Side-chain requirements of a nanobody against a Pseudomonadaceae polyprenyl synthetase

The target is a polyprenyl synthetase from the Pseudomonadaceae, and the chain studied may represent just one domain of the enzyme. Its binder is a 114-residue nanobody (VHH). All structures and effects on binding described here are computational predictions, not measurements.

Target sequence: MQVYARAIGLAFQVQDDILDVESDTATLGKRQGADIARDKPTYPALLGLEAAKHYALELRDQALQALSPFDAAAEPLRQLARYIVERRH

Starting nanobody: QVQLQESGGGLVQAGGSLRLSCAASGSISSIIGMGWYRQAPGKQREFVAISFSRSTVYAGSVKGRFTISRDNAKNTVYLQMNSLEPEDTAVYYCNVPTLLGDYWGQGTQVTVSA

Modelled complex:
């Protein structure tokens, strides 16, 4: 479970950063995104937004792989991994 | 806990090609991706390319000219750099994100002369 927990924790952080950049870009698209880049580094700022999205998907896949030895009782944890990268709020 | 060995840099004329390599060793089971960043003098480090298990991503400025590939048996990532331009001159760093930390090579100089 250590691998699952680490992958989920990173995926939450990466997805939050992606959503913050996408929300700020949609809101600030008329004003440029310079203010976003002046906060502490985020995964989109370090990797680029496209690469950050792929990083989040890789972390989901690693979390799901960590659950492969388990049966249907682990399905709620599998759904959490999928939800993290699919959520839009 | 992950050691990185970079090679393949050097001096090349504009229009030429170079191939960089980076071999990872140590605690490699937690590797998420393998990729490359670069830093030109006086500029911030910028993303070049990264290979994940089923996808690759390139910076727009290198797409079509650079190709990233991996040899998973050797835990080695390669960057084939074609159609090099003077603006590609930089120190190129191997980057290996893992579940346990983010690892960087020591850098290899690439110099493209006009």
């Amino acid at each position: 479970m250590q691998v699952y927990a680490r992958a989920i924790g990173l995926a939450f952080q990466v997805q939050d950063d992606i959503l913050d950049v996408e929300s700020d870009t949609a809101t600030l698209g008329k004003r440029q995104g310079a203010d976003i880049a002046r906060d502490k580094p985020t995964y989109p700022a370090l990797l680029g937004l496209e690469a950050a999205k792929h990083y989040a998907l890789e972390l989901r896949d690693q979390a799901l792989q960590a659950l492969s030895p388990f049966d249907a009782a682990a399905e709620p944890l599998r759904q959490l991994a999928r939800y993290i990268v699919e959520r839009r709020h | 806990q992950v050691q990185l060995q970079e090679s393949g840099g050097g001096l090349v004329q504009a229009g030429g090609s170079l191939r960089l390599s980076c071999a990872a060793s140590g605690s490699i089971s937690s590797i998420i991706g393998m990729g490359w960043y670069r830093q030109a003098p006086g500029k911030q480090r910028e993303f070049v390319a990264i290979s994940f298990s089923r996808s690759t991503v390139y910076a727009g400025s290198v797409k079509g000219r650079f190709t990233i590939s991996r040899d998973n048996a050797k835990n080695t990532v390669y960057l084939q750099m074609n159609s090099l331009e003077p603006e590609d001159t930089a120190v190129y760093y191997c980057n290996v994100p893992t579940l346990l930390g983010d690892y960087w090579g020591q850098g290899t100089q690439v110099t493209v002369s006009a």

The site is almost entirely helical and mixes nonpolar residues with charged ones. In the starting model, nanobody I32 and F52 lie against target Y55 and E58, with P97 also on Y55. Framework Y37 and F47 meet target L47, while CDR3 residues L99 and L100 reach target A7 and R6, respectively. Numbering is sequential along each chain and follows no antibody scheme. Substitutions are always in the nanobody, and each mutant is compared with the template, the best design up to that point.

(1) I32V+F52M is predicted to be damaging. In the template, CDR1 residue I32 contacts target Y55, E58 and L59, and CDR2 residue F52 contacts target H54, Y55 and E58. The mutant cannot be placed reliably on the target, and the effects of the shorter branch and the missing ring cannot yet be separated.

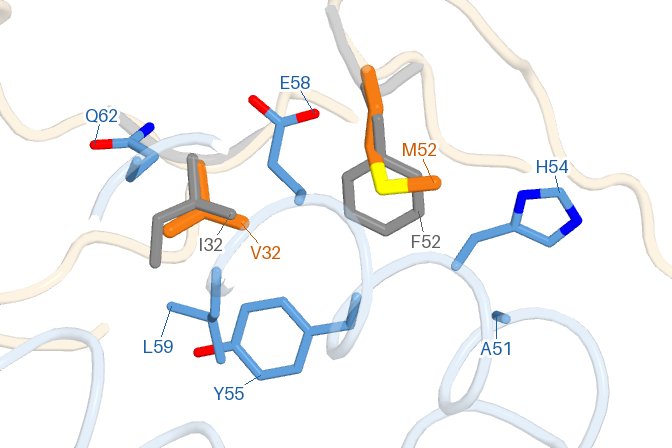
I32V+F52M overlaid on the template's pose near target H54, Y55, E58 and L59, with old side chains gray, new ones orange and target residues blue. Only one of the repeated predictions is pictured each time, with dashes for its possible hydrogen bonds; only those that persist from model to model count as bonds in the text.

(2) I32T lowers predicted affinity, leaving the binding mode uncertain. Threonine keeps the branching of isoleucine but is smaller and carries a hydroxyl, which probably suits the nonpolar surfaces of target Y55 and L59 poorly.

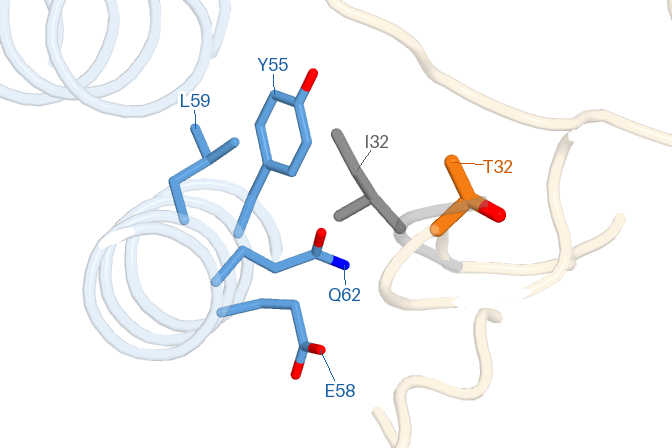
I32T overlaid on the template's pose beside target Y55, E58, L59 and Q62.

(3) R54I+Y58Q comes out behind in the prediction, with no dependable pose. Both CDR2 residues are peripheral in the template: R54 grazes target E58 and D61, and Y58 grazes target E50. Removing a positive charge near acidic residues could matter, but such slight contacts do not settle the cause.

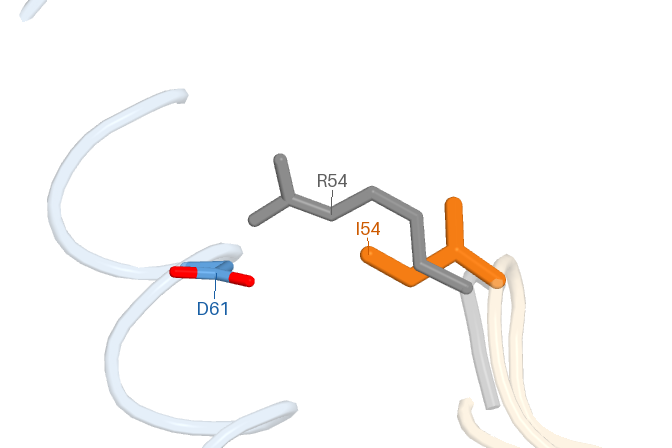
R54I beside target D61.

(4) With F52M alone, predicted affinity is lower and the pose is again unresolved. A flexible methionine presumably cannot replace the flat ring lying against target H54, Y55 and E58. This substitution could be enough to explain the first mutant's result.

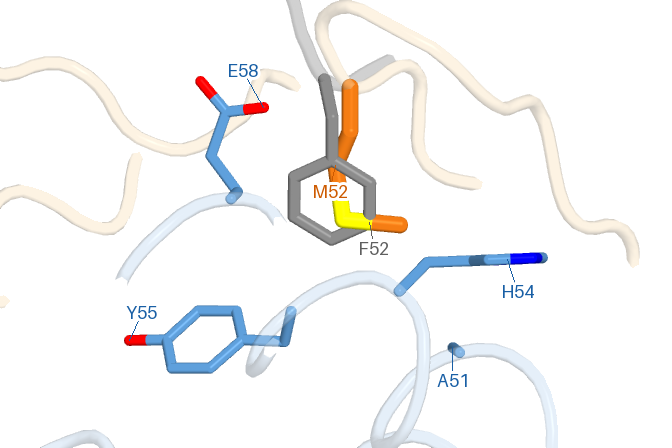
F52M with target A51, H54, Y55 and E58.

(5) P97L is predicted to be advantageous and becomes the template. Proline at this CDR3 position contacts only target Y55, whereas leucine also reaches target L47, plausibly filling nonpolar space between them. Nanobody Y37 moves its hydrogen bond from the backbone of target L46 to that of L47, and nanobody W104 replaces it against L46. Nanobody F47 leaves target L47, and I32 gains target Q62.

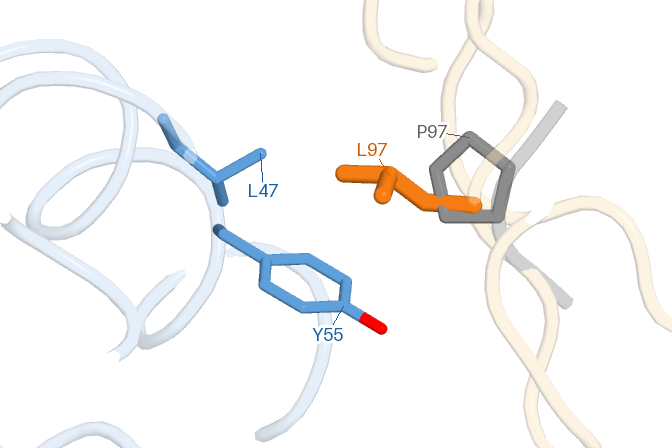
P97L with target L47 and Y55.

(6) For R54N+T98W, predicted affinity falls. In CDR2, N54 still brushes target E58 but no longer D61, and nanobody S53 loses its side-chain hydrogen bond to E58. In CDR3, T98 lies at the edge of target L10 and Y55, and its replacement bonds to Y55 through the backbone, which requires no indole. Weaker polar contacts in CDR2 may outweigh that gain, although neither substitution is tested alone.

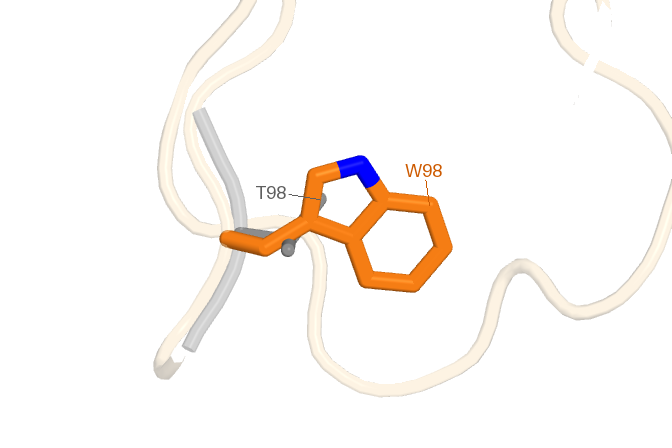
T98W, with no target residue near enough to be drawn.

(7) F52W+L100Y is predicted to be severely damaging, and no reliable complex emerges. Tryptophan may be too large for the place F52 occupies against target H54, Y55 and E58. Tyrosine could equally disturb the contact of CDR3 residue L100 with target R6.

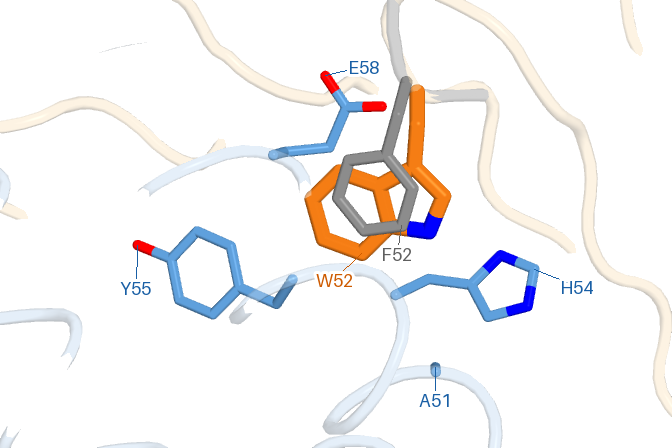
F52W with target A51, H54, Y55 and E58.

(8) I32V comes out ahead in the prediction and is carried forward. In the P97L template, I32 rests on target Y55 and Q62, while valine contacts Y55, E58 and L59. Nanobody L99 also gains target R6. A smaller side chain that remains nonpolar seems to seat better here. The first mutant differed in having both M52 and P97, so it did not show valine's own effect.

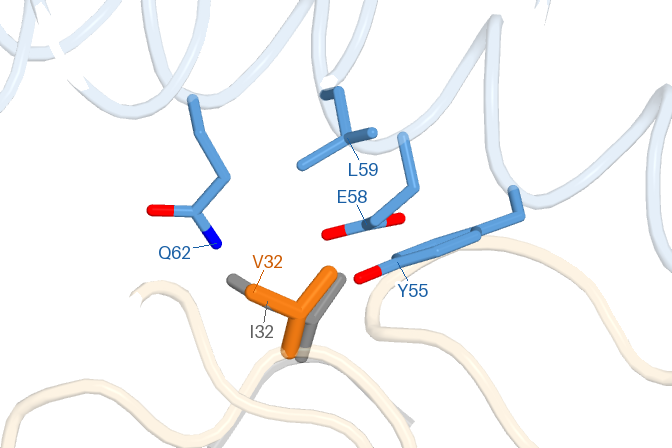
I32V among target Y55, E58, L59 and Q62.

(9) Predicted affinity is much lower for V32R+F52I, which has no well-defined pose. A long, charged side chain replaces the compact valine on target Y55, E58 and L59, and the neighbouring ring on target H54 and Y55 is removed. Either could disrupt the centre of the interface.

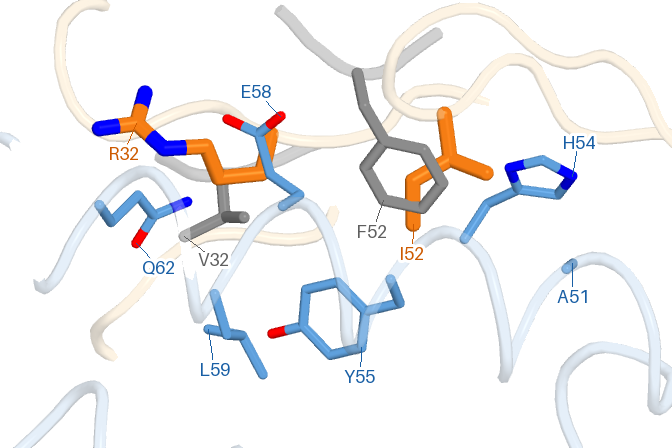
V32R+F52I with target H54, Y55, E58 and L59.

(10) L97F+L99I falls far behind in the prediction, without a trustworthy model of the complex. Template L97 fits against target L47 and Y55, and L99 against target R6 and A7. Both positions stay hydrophobic, suggesting a problem of size or shape.

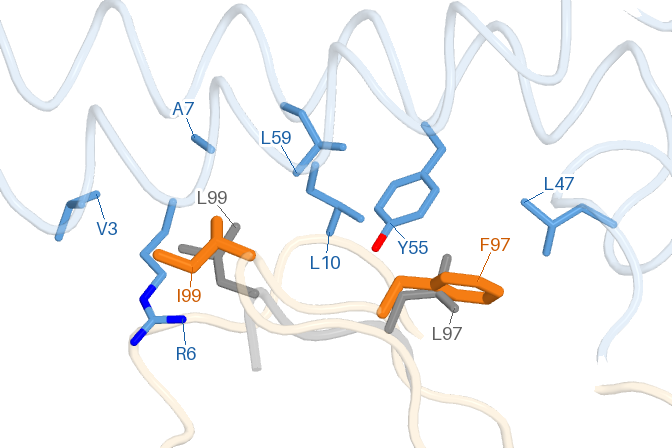
L97F+L99I with target R6, A7, L47 and Y55.

(11) L99I alone raises predicted affinity and joins the template. Isoleucine gives up target R6, keeps A7 and adds V3, L59 and Q62, so its branching apparently suits this largely nonpolar patch. The backbones of nanobody T98 and G101 now hydrogen-bond to target Y55, and W104 gains target L47. In exchange, V32 loses target L59 and S53 its backbone bond to target E58. The preceding loss therefore points to L97F, perhaps because the ring is too bulky.

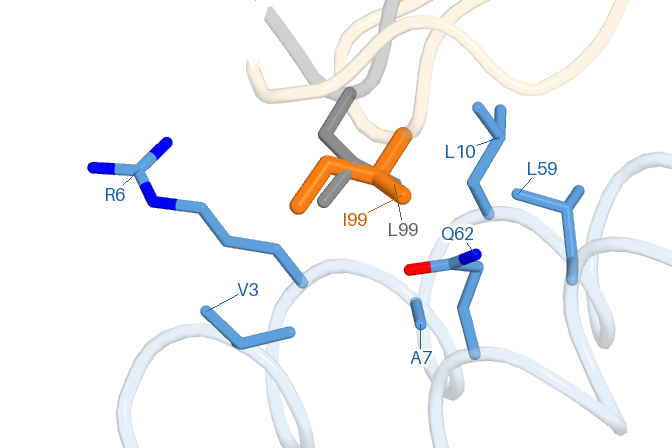
L99I with target V3, R6, A7, L59 and Q62.

(12) D102W is predicted to be strongly damaging. The CDR3 aspartate hydrogen-bonds to target Y43, whereas tryptophan lies across target Y43, L46 and L47, and nanobody W104 loses its contact with L47. The broader nonpolar contact evidently fails to repay the lost hydrogen bond and the disturbance of a neighbour.

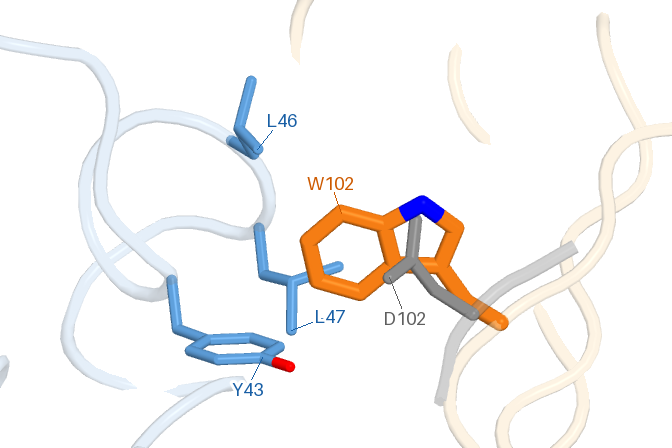
D102W with target Y43, L46 and L47.

(13) V57M+I99Y has higher predicted affinity, and both substitutions are retained. In CDR2, methionine keeps the contacts of valine with target E50 and H54 and adds A51. In CDR3, tyrosine holds target V3 and A7 but trades L59 and Q62 for R6. Nanobody S53 recovers its backbone bond to target E58 and D102 settles against target Y43, although G101 loses its bond to target Y55 and R54 approaches the like charge of target R60. Better coverage of the helical surfaces may explain the gain, which cannot be assigned to either substitution.

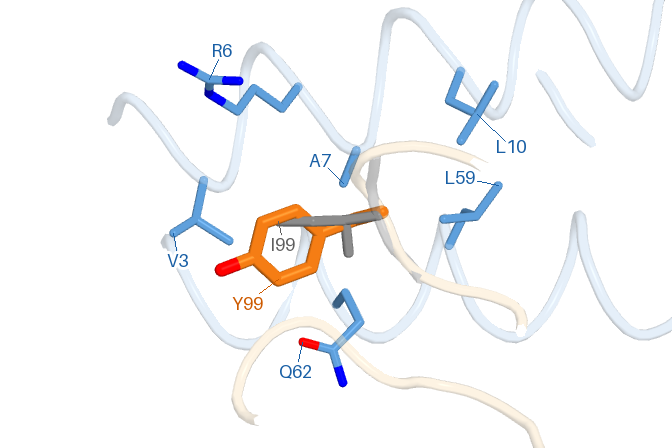
I99Y with target V3, R6, A7, L59 and Q62.

(14) V32R alone sharply reduces predicted affinity and leaves no credible pose. Valine now sits against target Y55, E58 and Q62. Arginine might be expected to pair with the glutamate, but the space is probably too confined for it.

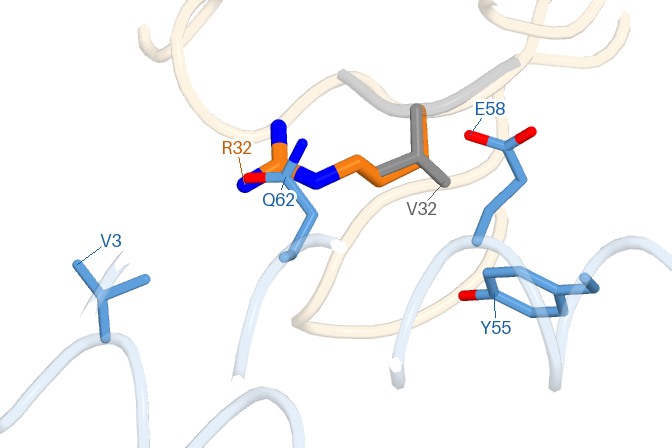
V32R overlaid on the template's pose near target Y55, E58 and Q62.

(15) The prediction puts L100E far behind the template, with its placement uncertain. Leucine contacts target R6, so a glutamate might seem a natural partner. The result suggests instead that this contact relies on the hydrocarbon portion of the arginine, or that a negative charge unsettles CDR3.

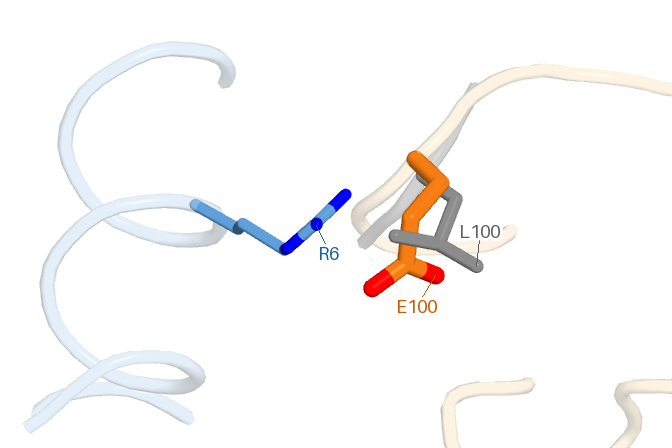
L100E overlaid on the template's pose beside target R6.

(16) G101P is predicted to be highly damaging and yields no reliable pose. This CDR3 glycine only skims target L10, Y43 and Y55, so lost contacts explain little. Proline restricts the backbone and removes its amide hydrogen, which may prevent the loop from adopting its bound shape.

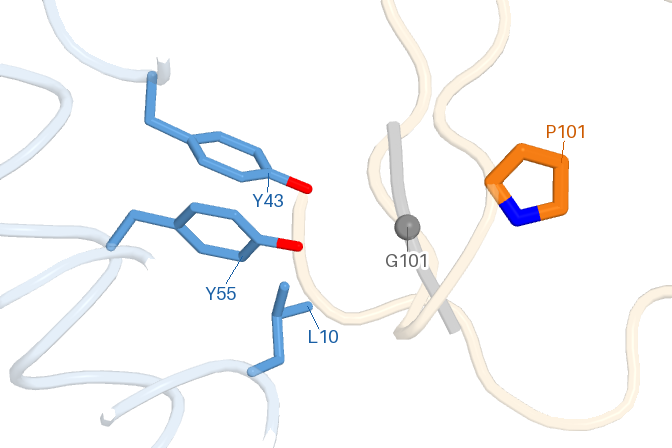
G101P with target L10, Y43 and Y55.

(17) With V32P+G101Y, predicted affinity is again much lower and the binding mode unresolved. Proline may distort CDR1 where valine meets target Y55, E58 and Q62, while tyrosine adds bulk near target L10, Y43 and Y55 where glycine has none. Their contributions are not separable.

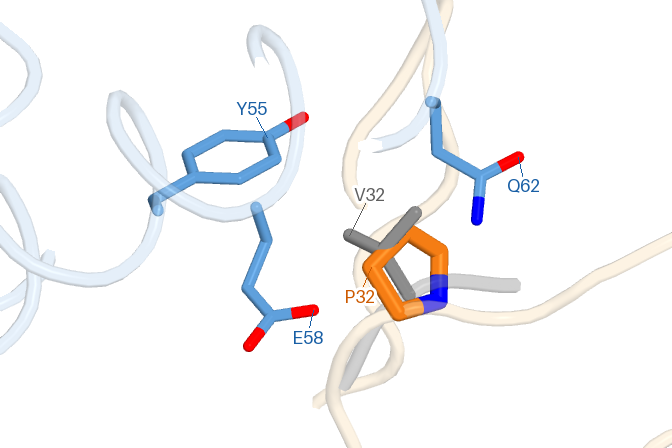
V32P overlaid on the template's pose near target Y55, E58 and Q62.

(18) M57Y comes out behind in the prediction. Tyrosine keeps the contact with target H54 and adds a hydrogen bond to it, but abandons E50 and A51. Nanobody S53 loses its backbone bond to target E58, and R54 its salt bridge to target D61. Renewed bonding of G101 to target Y55 and separation of R54 from target R60 do not compensate. The rigid ring seems to follow this helix less well than methionine.

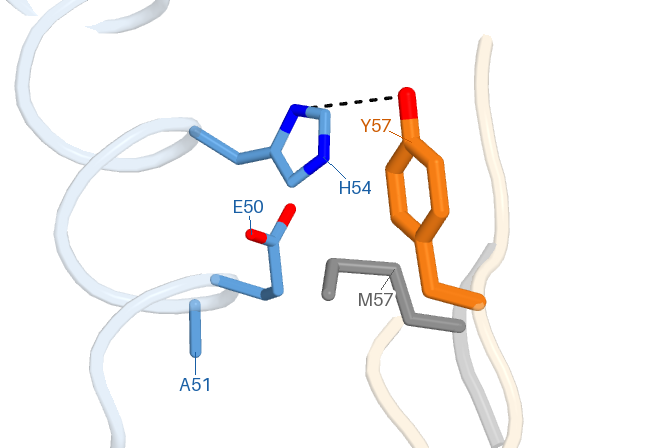
M57Y with target E50, A51 and H54.

(19) F52L+L97F is predicted to be very damaging, and the complex cannot be modelled with confidence. It removes the ring from target H54, Y55 and E58 and introduces one at target L47 and Y55. The result agrees with the earlier losses at both positions without distinguishing between them.

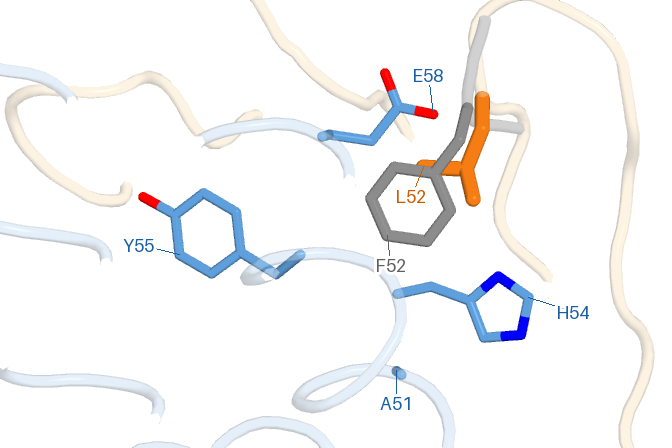
F52L with target A51, H54, Y55 and E58.

The best design overall is mutant 13, which differs from the start by I32V+V57M+P97L+L99Y. It comes out far ahead of the starting nanobody in the prediction, and its interface is modelled with confidence.

Final nanobody: QVQLQESGGGLVQAGGSLRLSCAASGSISSIVGMGWYRQAPGKQREFVAISFSRSTMYAGSVKGRFTISRDNAKNTVYLQMNSLEPEDTAVYYCNVLTYLGDYWGQGTQVTVSA

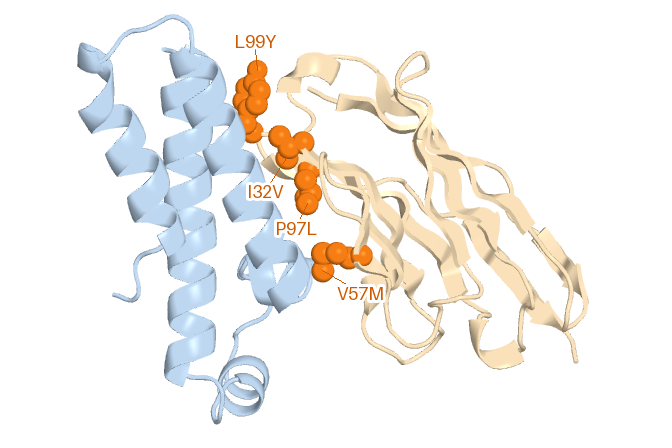
The final complex, with the target pale blue, the nanobody pale orange and side chains that differ from the start shown as orange spheres.

The predictions favor a binder that surrounds target Y55 with closely fitted nonpolar side chains: valine at 32, phenylalanine at 52 and leucine at 97, the last also reaching target L47 alongside framework Y37 and W104. Methionine at 57 suits target E50, A51 and H54. Position 99 accommodates isoleucine or, together with M57, tyrosine against target V3 and A7, while L100 covers target R6. The polar contacts to preserve run from nanobody S53 to target E58, R54 to D61, D102 to Y43, and the T98 backbone to Y55. Glycine is best kept at 101.

The same predictions argue against polar or charged residues at 32, glutamate at 100 and proline at 101, and against large rings at 57, 102 and probably 97. Every mutant that replaces F52 also falls behind, though only methionine is tested alone. On this surface, modelled binding appears to depend more on fit than on added bulk or on a charge placed beside its opposite.